The target was the co-chaperone DjlA N-terminal domain-containing protein from Bacteroidota.

Target sequence: MKKMNKTEAGFHILTLLSLADGEIHTAETNVILEFLNDHFNDNIDLIKEQAFLRALPHEEYETHFMETVEHFYTVSTEDERHTITRFAMDVVMADESLGKHENTLITKLYDCWDIE

Starting nanobody (VHH), numbered sequentially along the chain: DVQLVESGGGLVQAGGSLRLSCAASGFPYSGYADYWGRQAPGKGREWVSDINSSESKAYYASSVKGRFTISRDNAKNTLYLQMNNLKPEDTALYYCVKIYTENGELVFVWGQGTQVTVSS

Structure prediction before any mutation:
Amino acid sequence: MKKMNKTEAGFHILTLLSLADGEIHTAETNVILEFLNDHFNDNIDLIKEQAFLRALPHEEYETHFMETVEHFYTVSTEDERHTITRFAMDVVMADESLGKHENTLITKLYDCWDIE
Amino acid sequence: DVQLVESGGGLVQAGGSLRLSCAASGFPYSGYADYWGRQAPGKGREWVSDINSSESKAYYASSVKGRFTISRDNAKNTLYLQMNNLKPEDTALYYCVKIYTENGELVFVWGQGTQVTVSS
């Protein structure tokens, strides 16, 4: 299994949390990447990572999300996790209603990263 | 009923100060809000500051670091944001958020917000 760098893992986490209509849109993922580039220095091929996520079956989103969240925990600091969590909150709160999909994912992130 | 009520907003000149409060009620246990956000007219929501549950570490957006201070009073179930050296760019609706777990799911409670307007 390929090990993702922190920027790639953050991109997958935030993109899966941002799915309002179940589709991945380039405009939204560009915003996510811009945020990540402000806080991390890793290389990322946006087209490759978008293609991976678009090819991922929807029933595997939760499993992939959880694997990615667990991986990010092992390679990140508390400040880096806070940075991702901060942006994730802005993403899930964007439309003022928290969908069941978004709640399931953000709850799992909170549990994995031991956030209270 | 679980509720968050923000107060302390208003009109202030640049360089001035305001102290925002977020009072929480209706929680079965300690019920202070977890963080402050803001939303300027026509803009997206922006996280401003949070403080972890142990009260040992506070975090700030880079745009407010050094000027804003978050604190809380557990006995009053109230979260505070002291805002100093205010700038016109700080003009926004400020709101607090409480996050807690109910039946194995996260529940988010938003306040209605308090308007802060900074004039030059």
């Amino acid at each position: 299994m390929k090990k993702m760098n922190k920027t790639e893992a953050g991109f997958h986490i935030l993109t899966l949390l941002s799915l309002a209509d179940g589709e991945i849109h380039t405009a939204e993922t560009n915003v996510i990447l811009e945020f990540l580039n402000d806080h991390f220095n890793d290389n990322i091929d946006l087209i490759k990572e978008q293609a991976f996520l678009r090819a991922l079956p929807h029933e595997e989103y939760e499993t992939h999300f959880m694997e990615t969240v667990e991986h990010f925990y092992t390679v990140s600091t508390e400040d880096e996790r806070h940075t991702i969590t901060r942006f994730a909150m802005d993403v899930v709160m964007a439309d003022e209603s928290l969908g069941k999909h978004e709640n399931t994912l953000i709850t799992k992130l909170y549990d994995c990263w031991d956030i209270e | 009923d679980v509720q968050l009520v923000e107060s302390g907003g208003g009109l202030v000149q640049a360089g001035g100060s305001l102290r925002l409060s977020c009072a929480a009620s209706g929680f079965p246990y300690s019920g202070y809000a977890d963080y402050w956000g803001r939303q300027a007219p026509g803009k997206g929501r922006e996280w401003v500051s949070d403080i972890n549950s142990s009260e040992s570490k506070a975090y700030y957006a880079s745009s407010v670091k050094g000027r804003f201070t978050i604190s809380r009073d557990n006995a009053k179930n109230t979260l505070y944001l002291q805002m100093n050296n205010l700038k016109p760019e700080d003009t926004a609706l400020y709101y607090c958020v409480k996050i807690y777990t109910e039946n194995g799911e996260l529940v988010f409670v938003w306040g209605q917000g308090t308007q802060v307007t900074v004039s030059s």

All structures and outcomes described here were computed by a predictive model, and none was tested experimentally.

The first candidate carried Y59S in the binder's CDR2 and was predicted to bind far more weakly than the starting design. Y59 had rested against target H82, but with serine there the model could not place the nanobody reliably. Serine keeps a hydroxyl while giving up the ring and most of the reach, so the loss of packing against the histidine was a likely cause. The starting sequence remained the working design.

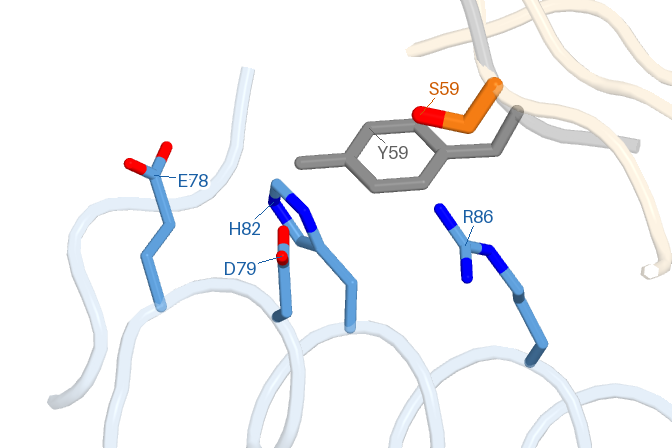
Binder swap Y59S near target E78, D79, H82 and R86, with the old side chain in gray, the new one in orange and target residues in blue. Dashes in these pictures mark polar contacts in a single prediction; the text follows the consensus of the predictions, so the two can differ.

Pairing S53N in CDR2 with L106P in CDR3 was predicted to destabilize the complex severely, and neither swap was kept. Binder S53 had hydrogen bonded to target E116. Binder L106 had lain against target I106, T107 and Y110 while its backbone hydrogen bonded to N103 and T107. No dependable arrangement emerged for the candidate. Proline lacks an amide hydrogen and restricts the backbone, which could have disrupted that bonding, although its effect was not separated from that of S53N.

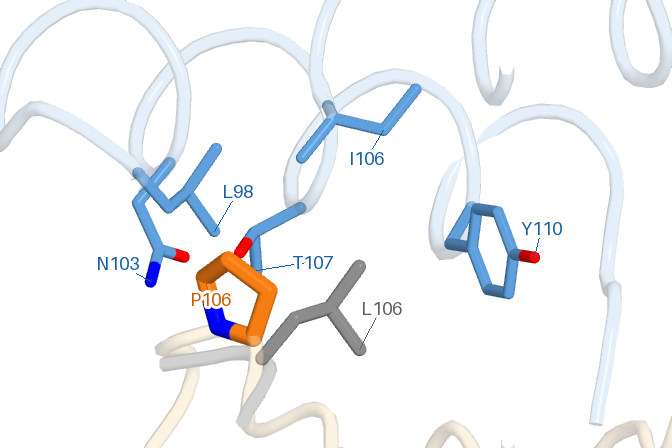
Binder swap L106P, laid onto the earlier design's pose, with target L98, N103, I106, T107 and Y110.

The CDR3 swaps I99L and E105L together were predicted to boost binding. Binder position 99 touched target Y110 with either side chain. The clearer change was at 105, where glutamate had only grazed target N103 and T107 and leucine settled against N103 and T104. Leucine may have covered this stretch of helix without the cost of partly burying a charge, but neither swap was tried alone. Both entered the working design.

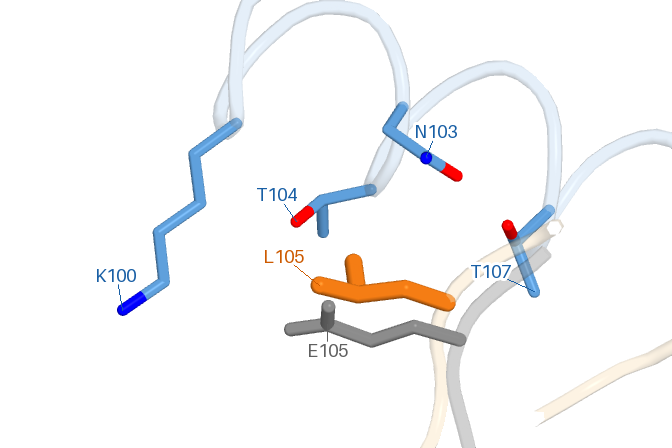
Binder swap E105L beside target K100, N103, T104 and T107.

With D50H in CDR2, the nanobody was predicted to bind more weakly. The aspartate had nestled against target H82, hydrogen bonded to it and formed a salt bridge with target R86, whereas histidine hardly reached H82. Binder W47 also lost its contact with H82. New packing of binder Y35, R45 and F108 against target M89, M93 and I106, respectively, did not make up the difference. A small acidic side chain appeared to suit this spot better, and D50 stayed.

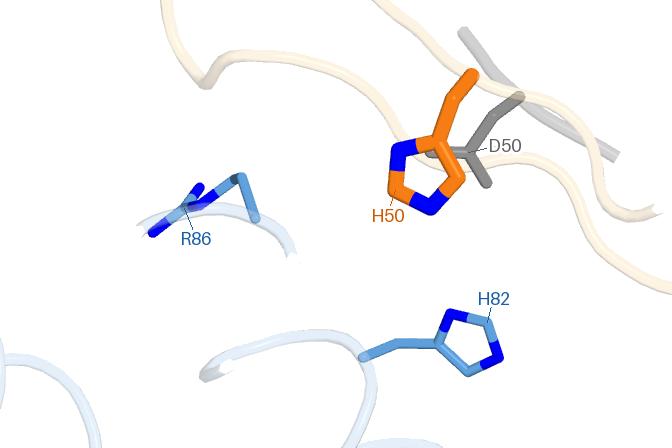
Binder swap D50H with target H82 and R86.

The CDR2 swap Y59H left predicted binding about the same. In the working design, Y59 had contacted target D79 and H82 and hydrogen bonded to D79. Histidine stayed against H82 and hydrogen bonded to that residue instead. Binder K57 moved its salt bridge from target D79 to E78, and binder Y35 gained packing with target M89 and a hydrogen bond to target Y110. Set beside the serine result, this suggested that a polar ring was enough at position 59. The working design kept its tyrosine.

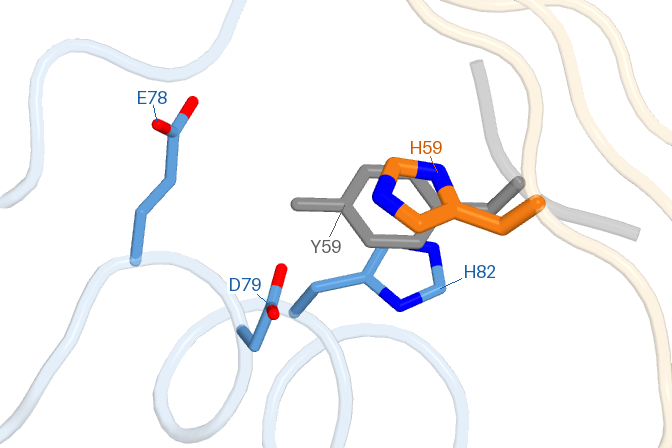
Binder swap Y59H alongside target E78, D79 and H82.

A candidate combining E55G in CDR2 with L99I in CDR3 was predicted to stabilize the complex. Binder position 55 had no persistent contact with the target before or after, and the restored isoleucine at 99 only brushed target Y110, where leucine had made fuller contact. These contacts did not explain the gain. Both swaps were carried forward, so the working design now differed from the start by E55G and E105L.

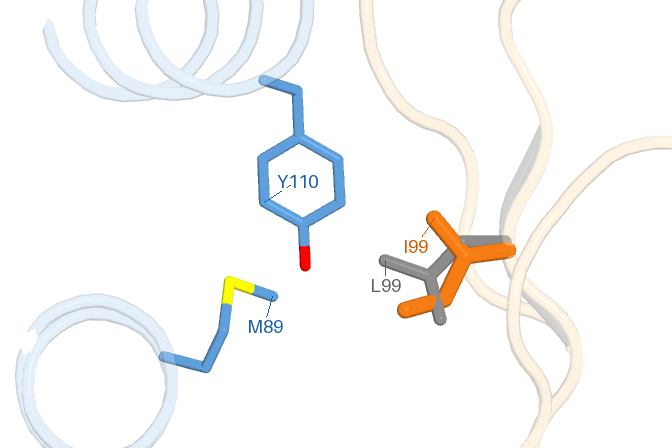
Binder swap L99I near target M89 and Y110.

Introducing Y35E in CDR1 and K57P in CDR2 made no appreciable difference to predicted binding. Binder Y35 had lacked a steady partner in the working design, and glutamate there formed a salt bridge with target R86. Proline at 57 gave up the lysine's salt bridge with target D79 and leaned on E78, while binder F108 lost contact with target M93. The gains and losses may have canceled out. Neither swap was adopted.

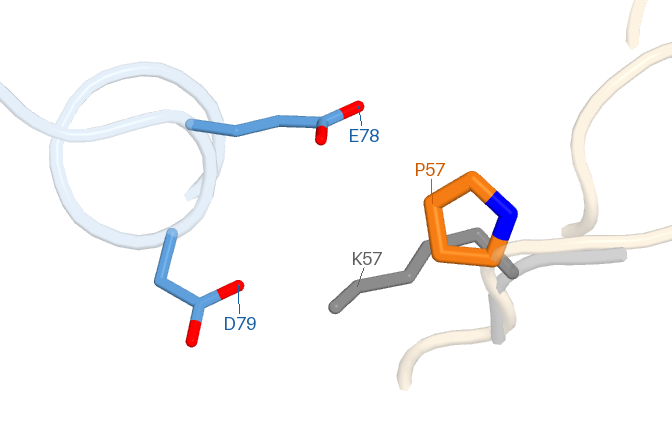
Binder swap K57P next to target E78 and D79.

The neighboring CDR3 swaps L105D and L106V were predicted to diminish binding. Aspartate at 105 still met target N103 but no longer T104. Valine at 106 preserved the backbone hydrogen bonds to target N103 and T107 and the packing with I106 and T107, yet fell short of Y110. Binder Y35 and I99 picked up contacts with target M93 and M89, respectively. Reduced nonpolar coverage of the target helix was a plausible reason for the decline, with the share of each swap unknown. Both leucines were retained.

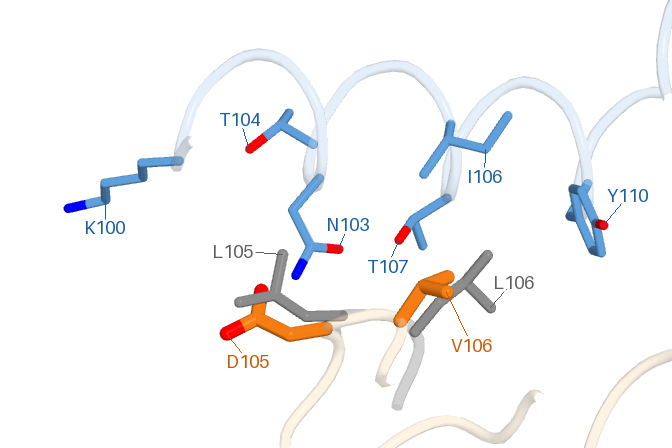
Binder swaps L106V and L105D with target K100, N103, T104, I106, T107 and Y110.

At the same positions, L105H with L106Y was predicted to destabilize the complex greatly. The two leucines had together covered target N103, T104, I106, T107 and Y110, and their replacement left no trustworthy binding geometry to inspect. Rigid rings may have fitted poorly where the CDR3 backbone ran close to the helix, though either swap could have been responsible. The working design was unchanged.

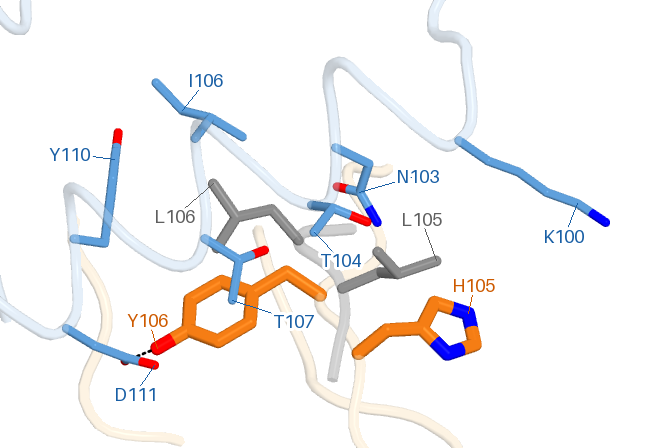
Binder swaps L106Y and L105H among target K100, N103, T104, I106, T107, Y110 and D111.

In CDR1, A33Y and Y35D gave a candidate predicted to bind about as tightly as the working design. Alanine at 33 had scarcely touched target E116, whereas tyrosine reached target H82 and I115. Aspartate at 35 formed a salt bridge with target R86, as glutamate had earlier. The added contacts brought no net benefit, perhaps because stripping water from charged groups offsets much of their attraction. The pair was set aside.

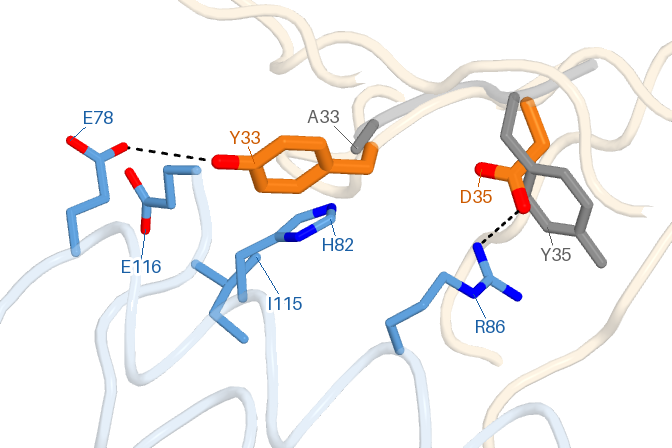
Binder swaps A33Y and Y35D with target E78, H82, R86, I115 and E116.

Combining D50F in CDR2 with L106F in CDR3 was predicted to diminish binding sharply, and the candidate was dropped. Binder D50 had supplied packing and a hydrogen bond at target H82, and binder L106 had fitted against target I106, T107 and Y110. The model found no convincing placement afterward. Phenylalanine cannot reproduce the aspartate's hydrogen bond and is bulkier than leucine, so either site, or both, may have suffered.

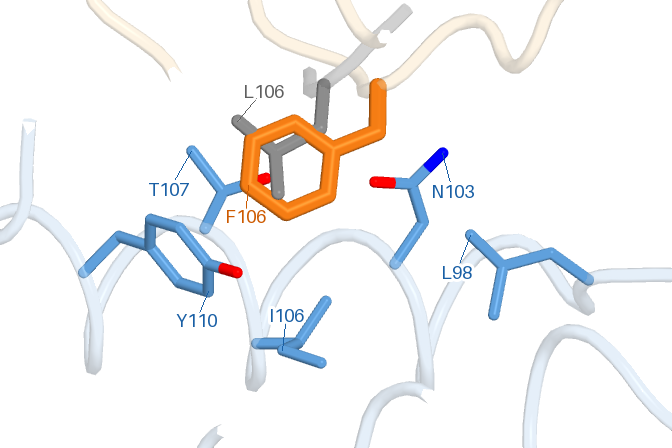
Binder swap L106F near target L98, N103, I106, T107 and Y110.

On its own, G104S in CDR3 was predicted to leave the stability of the complex essentially unchanged. Glycine and serine each made only glancing contact with target T107. The position seemed to have room for a small side chain without offering it a useful partner, and G104 remained.

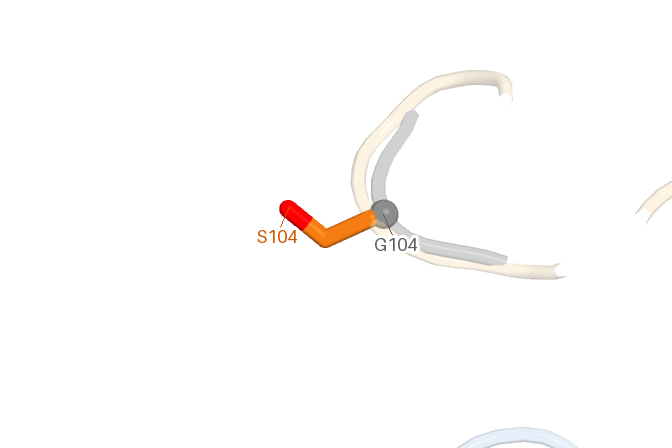
Binder swap G104S, with no target residue close enough to be drawn.

The candidate bearing S53T in CDR2 and L106D in CDR3 was predicted to bind much more weakly. Binder S53 had by now only a faint contact with target E116, while binder L106 was still closely engaged with target I106, T107 and Y110. The new complex was too uncertain for contacts to be read. A charge against that largely nonpolar patch seemed the likelier problem, although S53T could not be cleared. Neither swap was kept.

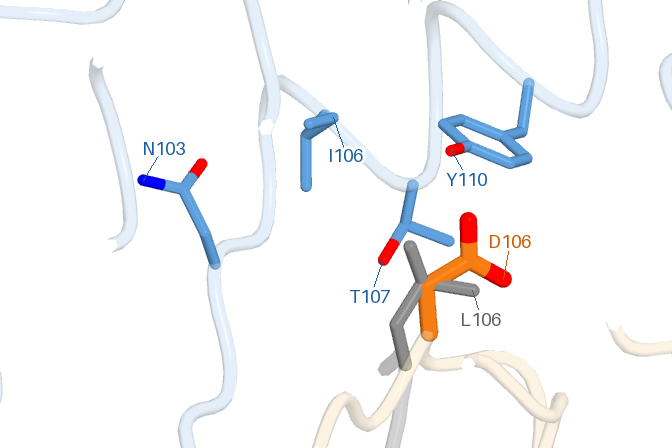
Binder swap L106D beside target N103, I106, T107 and Y110.

The single CDR3 swap F108E was predicted to destabilize the complex drastically. The phenylalanine ring had sat against target M89 and M93, and with glutamate the nanobody had no well-defined position on the target. Methionines offer a pliable, greasy surface that suits an aromatic ring and does nothing to compensate a carboxylate, which probably accounted for the result. F108 stayed in the working design.

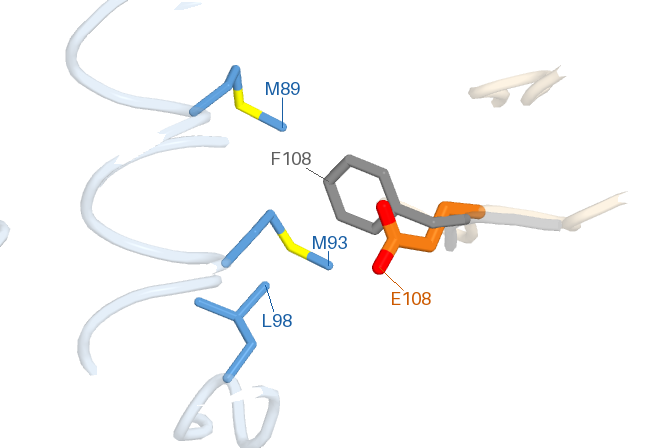
Binder swap F108E, laid onto the earlier design's pose, with target M89, M93 and L98.

L106E, also alone in CDR3, was predicted to diminish binding steeply and was not carried forward. Leucine's packing with target I106, T107 and Y110 and its backbone bonds to N103 and T107 gave way to a complex that could not be modeled with confidence. This isolated position 106 as sufficient for a large predicted loss, plausibly because a charged group had replaced a hydrophobic anchor.

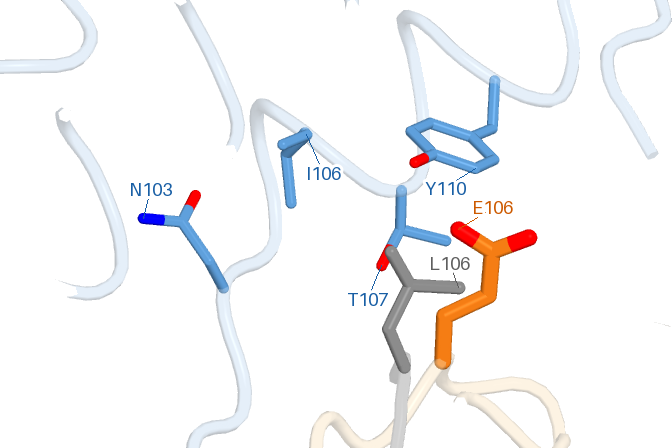
Binder swap L106E with target N103, I106, T107 and Y110.

With L106Q, the nanobody was predicted to bind far more weakly as well. Again no reliable arrangement replaced the one in which leucine met target I106, T107 and Y110. Glutamine is close to glutamate in size but neutral, so charge alone could not explain the pattern. The site more likely depended on leucine's nonpolar surface and branched shape, and the working design kept it.

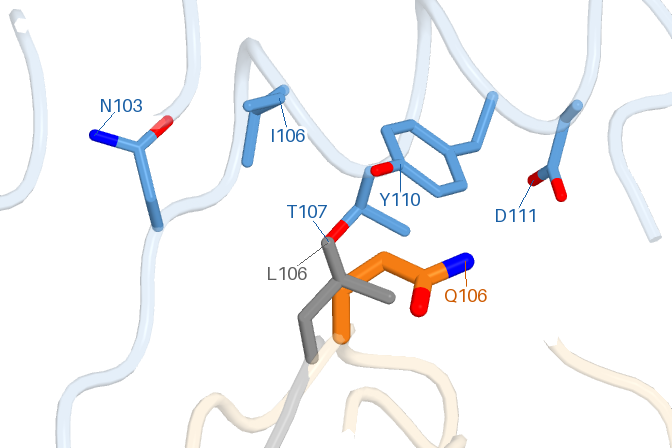
Binder swap L106Q near target N103, I106, T107, Y110 and D111.

Y59Q in CDR2 together with F108L in CDR3 was predicted to destabilize the complex strongly. Glutamine at 59 touched and hydrogen bonded to target H82 but lost the tyrosine's interactions with D79. Leucine at 108 kept target M89 and exchanged M93 for L98. Binder W47 and D50 both lost their packing with target H82, although binder K57 gained a salt bridge with target E78. Removing the aromatic rings may have loosened both patches, but the damage could not be assigned to one swap. Both were discarded.

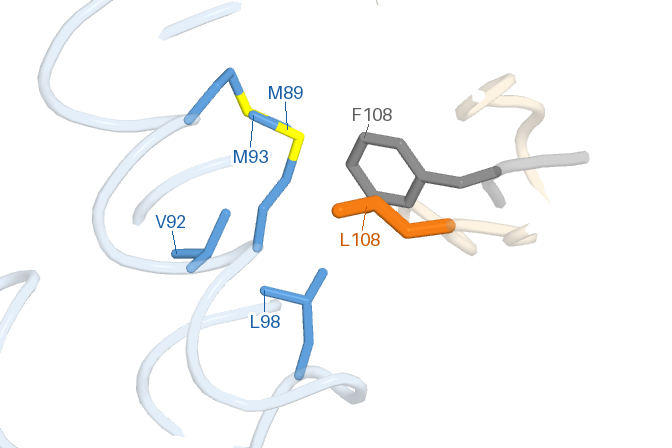
Binder swap F108L among target M89, V92, M93 and L98.

The CDR1 swap A33P was predicted to boost binding. Where alanine had only skimmed target E116, proline lay against both I115 and E116 at the target's C-terminus, and binder F108 gained contact with target V92. The compact ring added nonpolar surface and may also have steadied the loop. Since tyrosine here had added contacts without benefit when paired with Y35D, shape or backbone restraint seemed more important than size. A33P joined the working design.

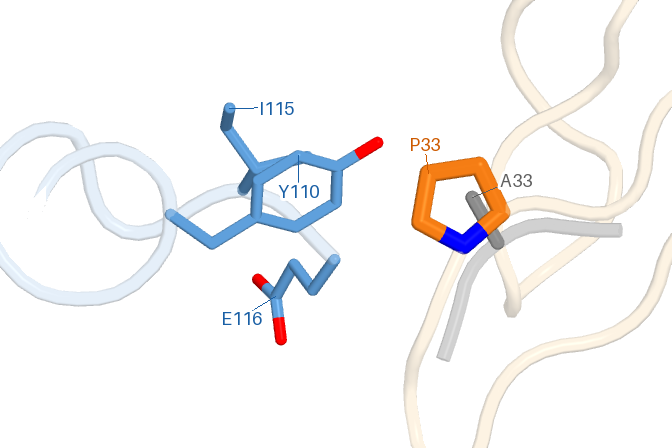
Binder swap A33P with target Y110, I115 and E116.

The best design of the series carried A33P, E55G and E105L relative to the start. It was predicted to bind far more tightly than the starting nanobody, and its interface was modeled with moderate confidence.

Final nanobody sequence: DVQLVESGGGLVQAGGSLRLSCAASGFPYSGYPDYWGRQAPGKGREWVSDINSSGSKAYYASSVKGRFTISRDNAKNTLYLQMNNLKPEDTALYYCVKIYTENGLLVFVWGQGTQVTVSS

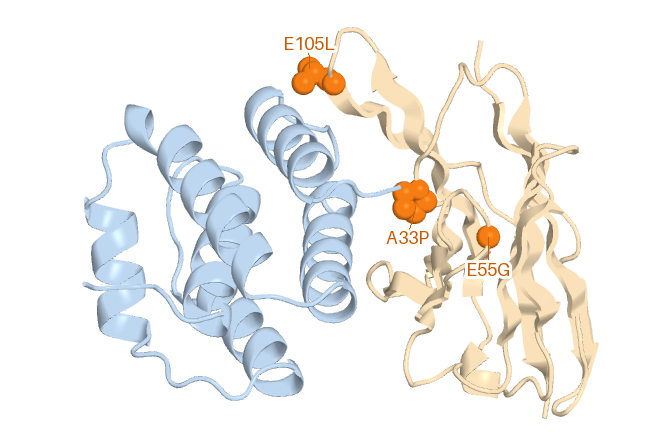
The whole final complex, with the target in pale blue, the binder in pale orange and the side chains that differ from the start as orange spheres.

Overall, the predictions favored a binder with hydrophobic anchors in CDR3. Leucine was preferred at 106, its side chain against target I106, T107 and Y110 and its backbone bonded to N103 and T107. Phenylalanine was preferred at 108, where it finally contacted target M89, V92, M93 and I106. Binder V97 and W110 also met target M93, though they were never varied. Leucine at 105 and glycine at 55 each came with a predicted gain, but only as part of a pair, while proline at 33 helped on its own.

Around target H82 and D79, the predictions favored a mix of rings and hydrogen bonding groups: a small acid at binder position 50 and tyrosine or histidine at 59, with the unvaried W47 lying against target H82 and R86. Candidates that added a salt bridge from binder position 35 to target R86 brought no net gain. The clearest things to avoid were glutamate or glutamine at binder position 106, glutamate at 108, serine at 59 and histidine at 50. Every candidate that replaced L106 or F108, even with another hydrophobic residue as part of a pair, was predicted to bind more weakly.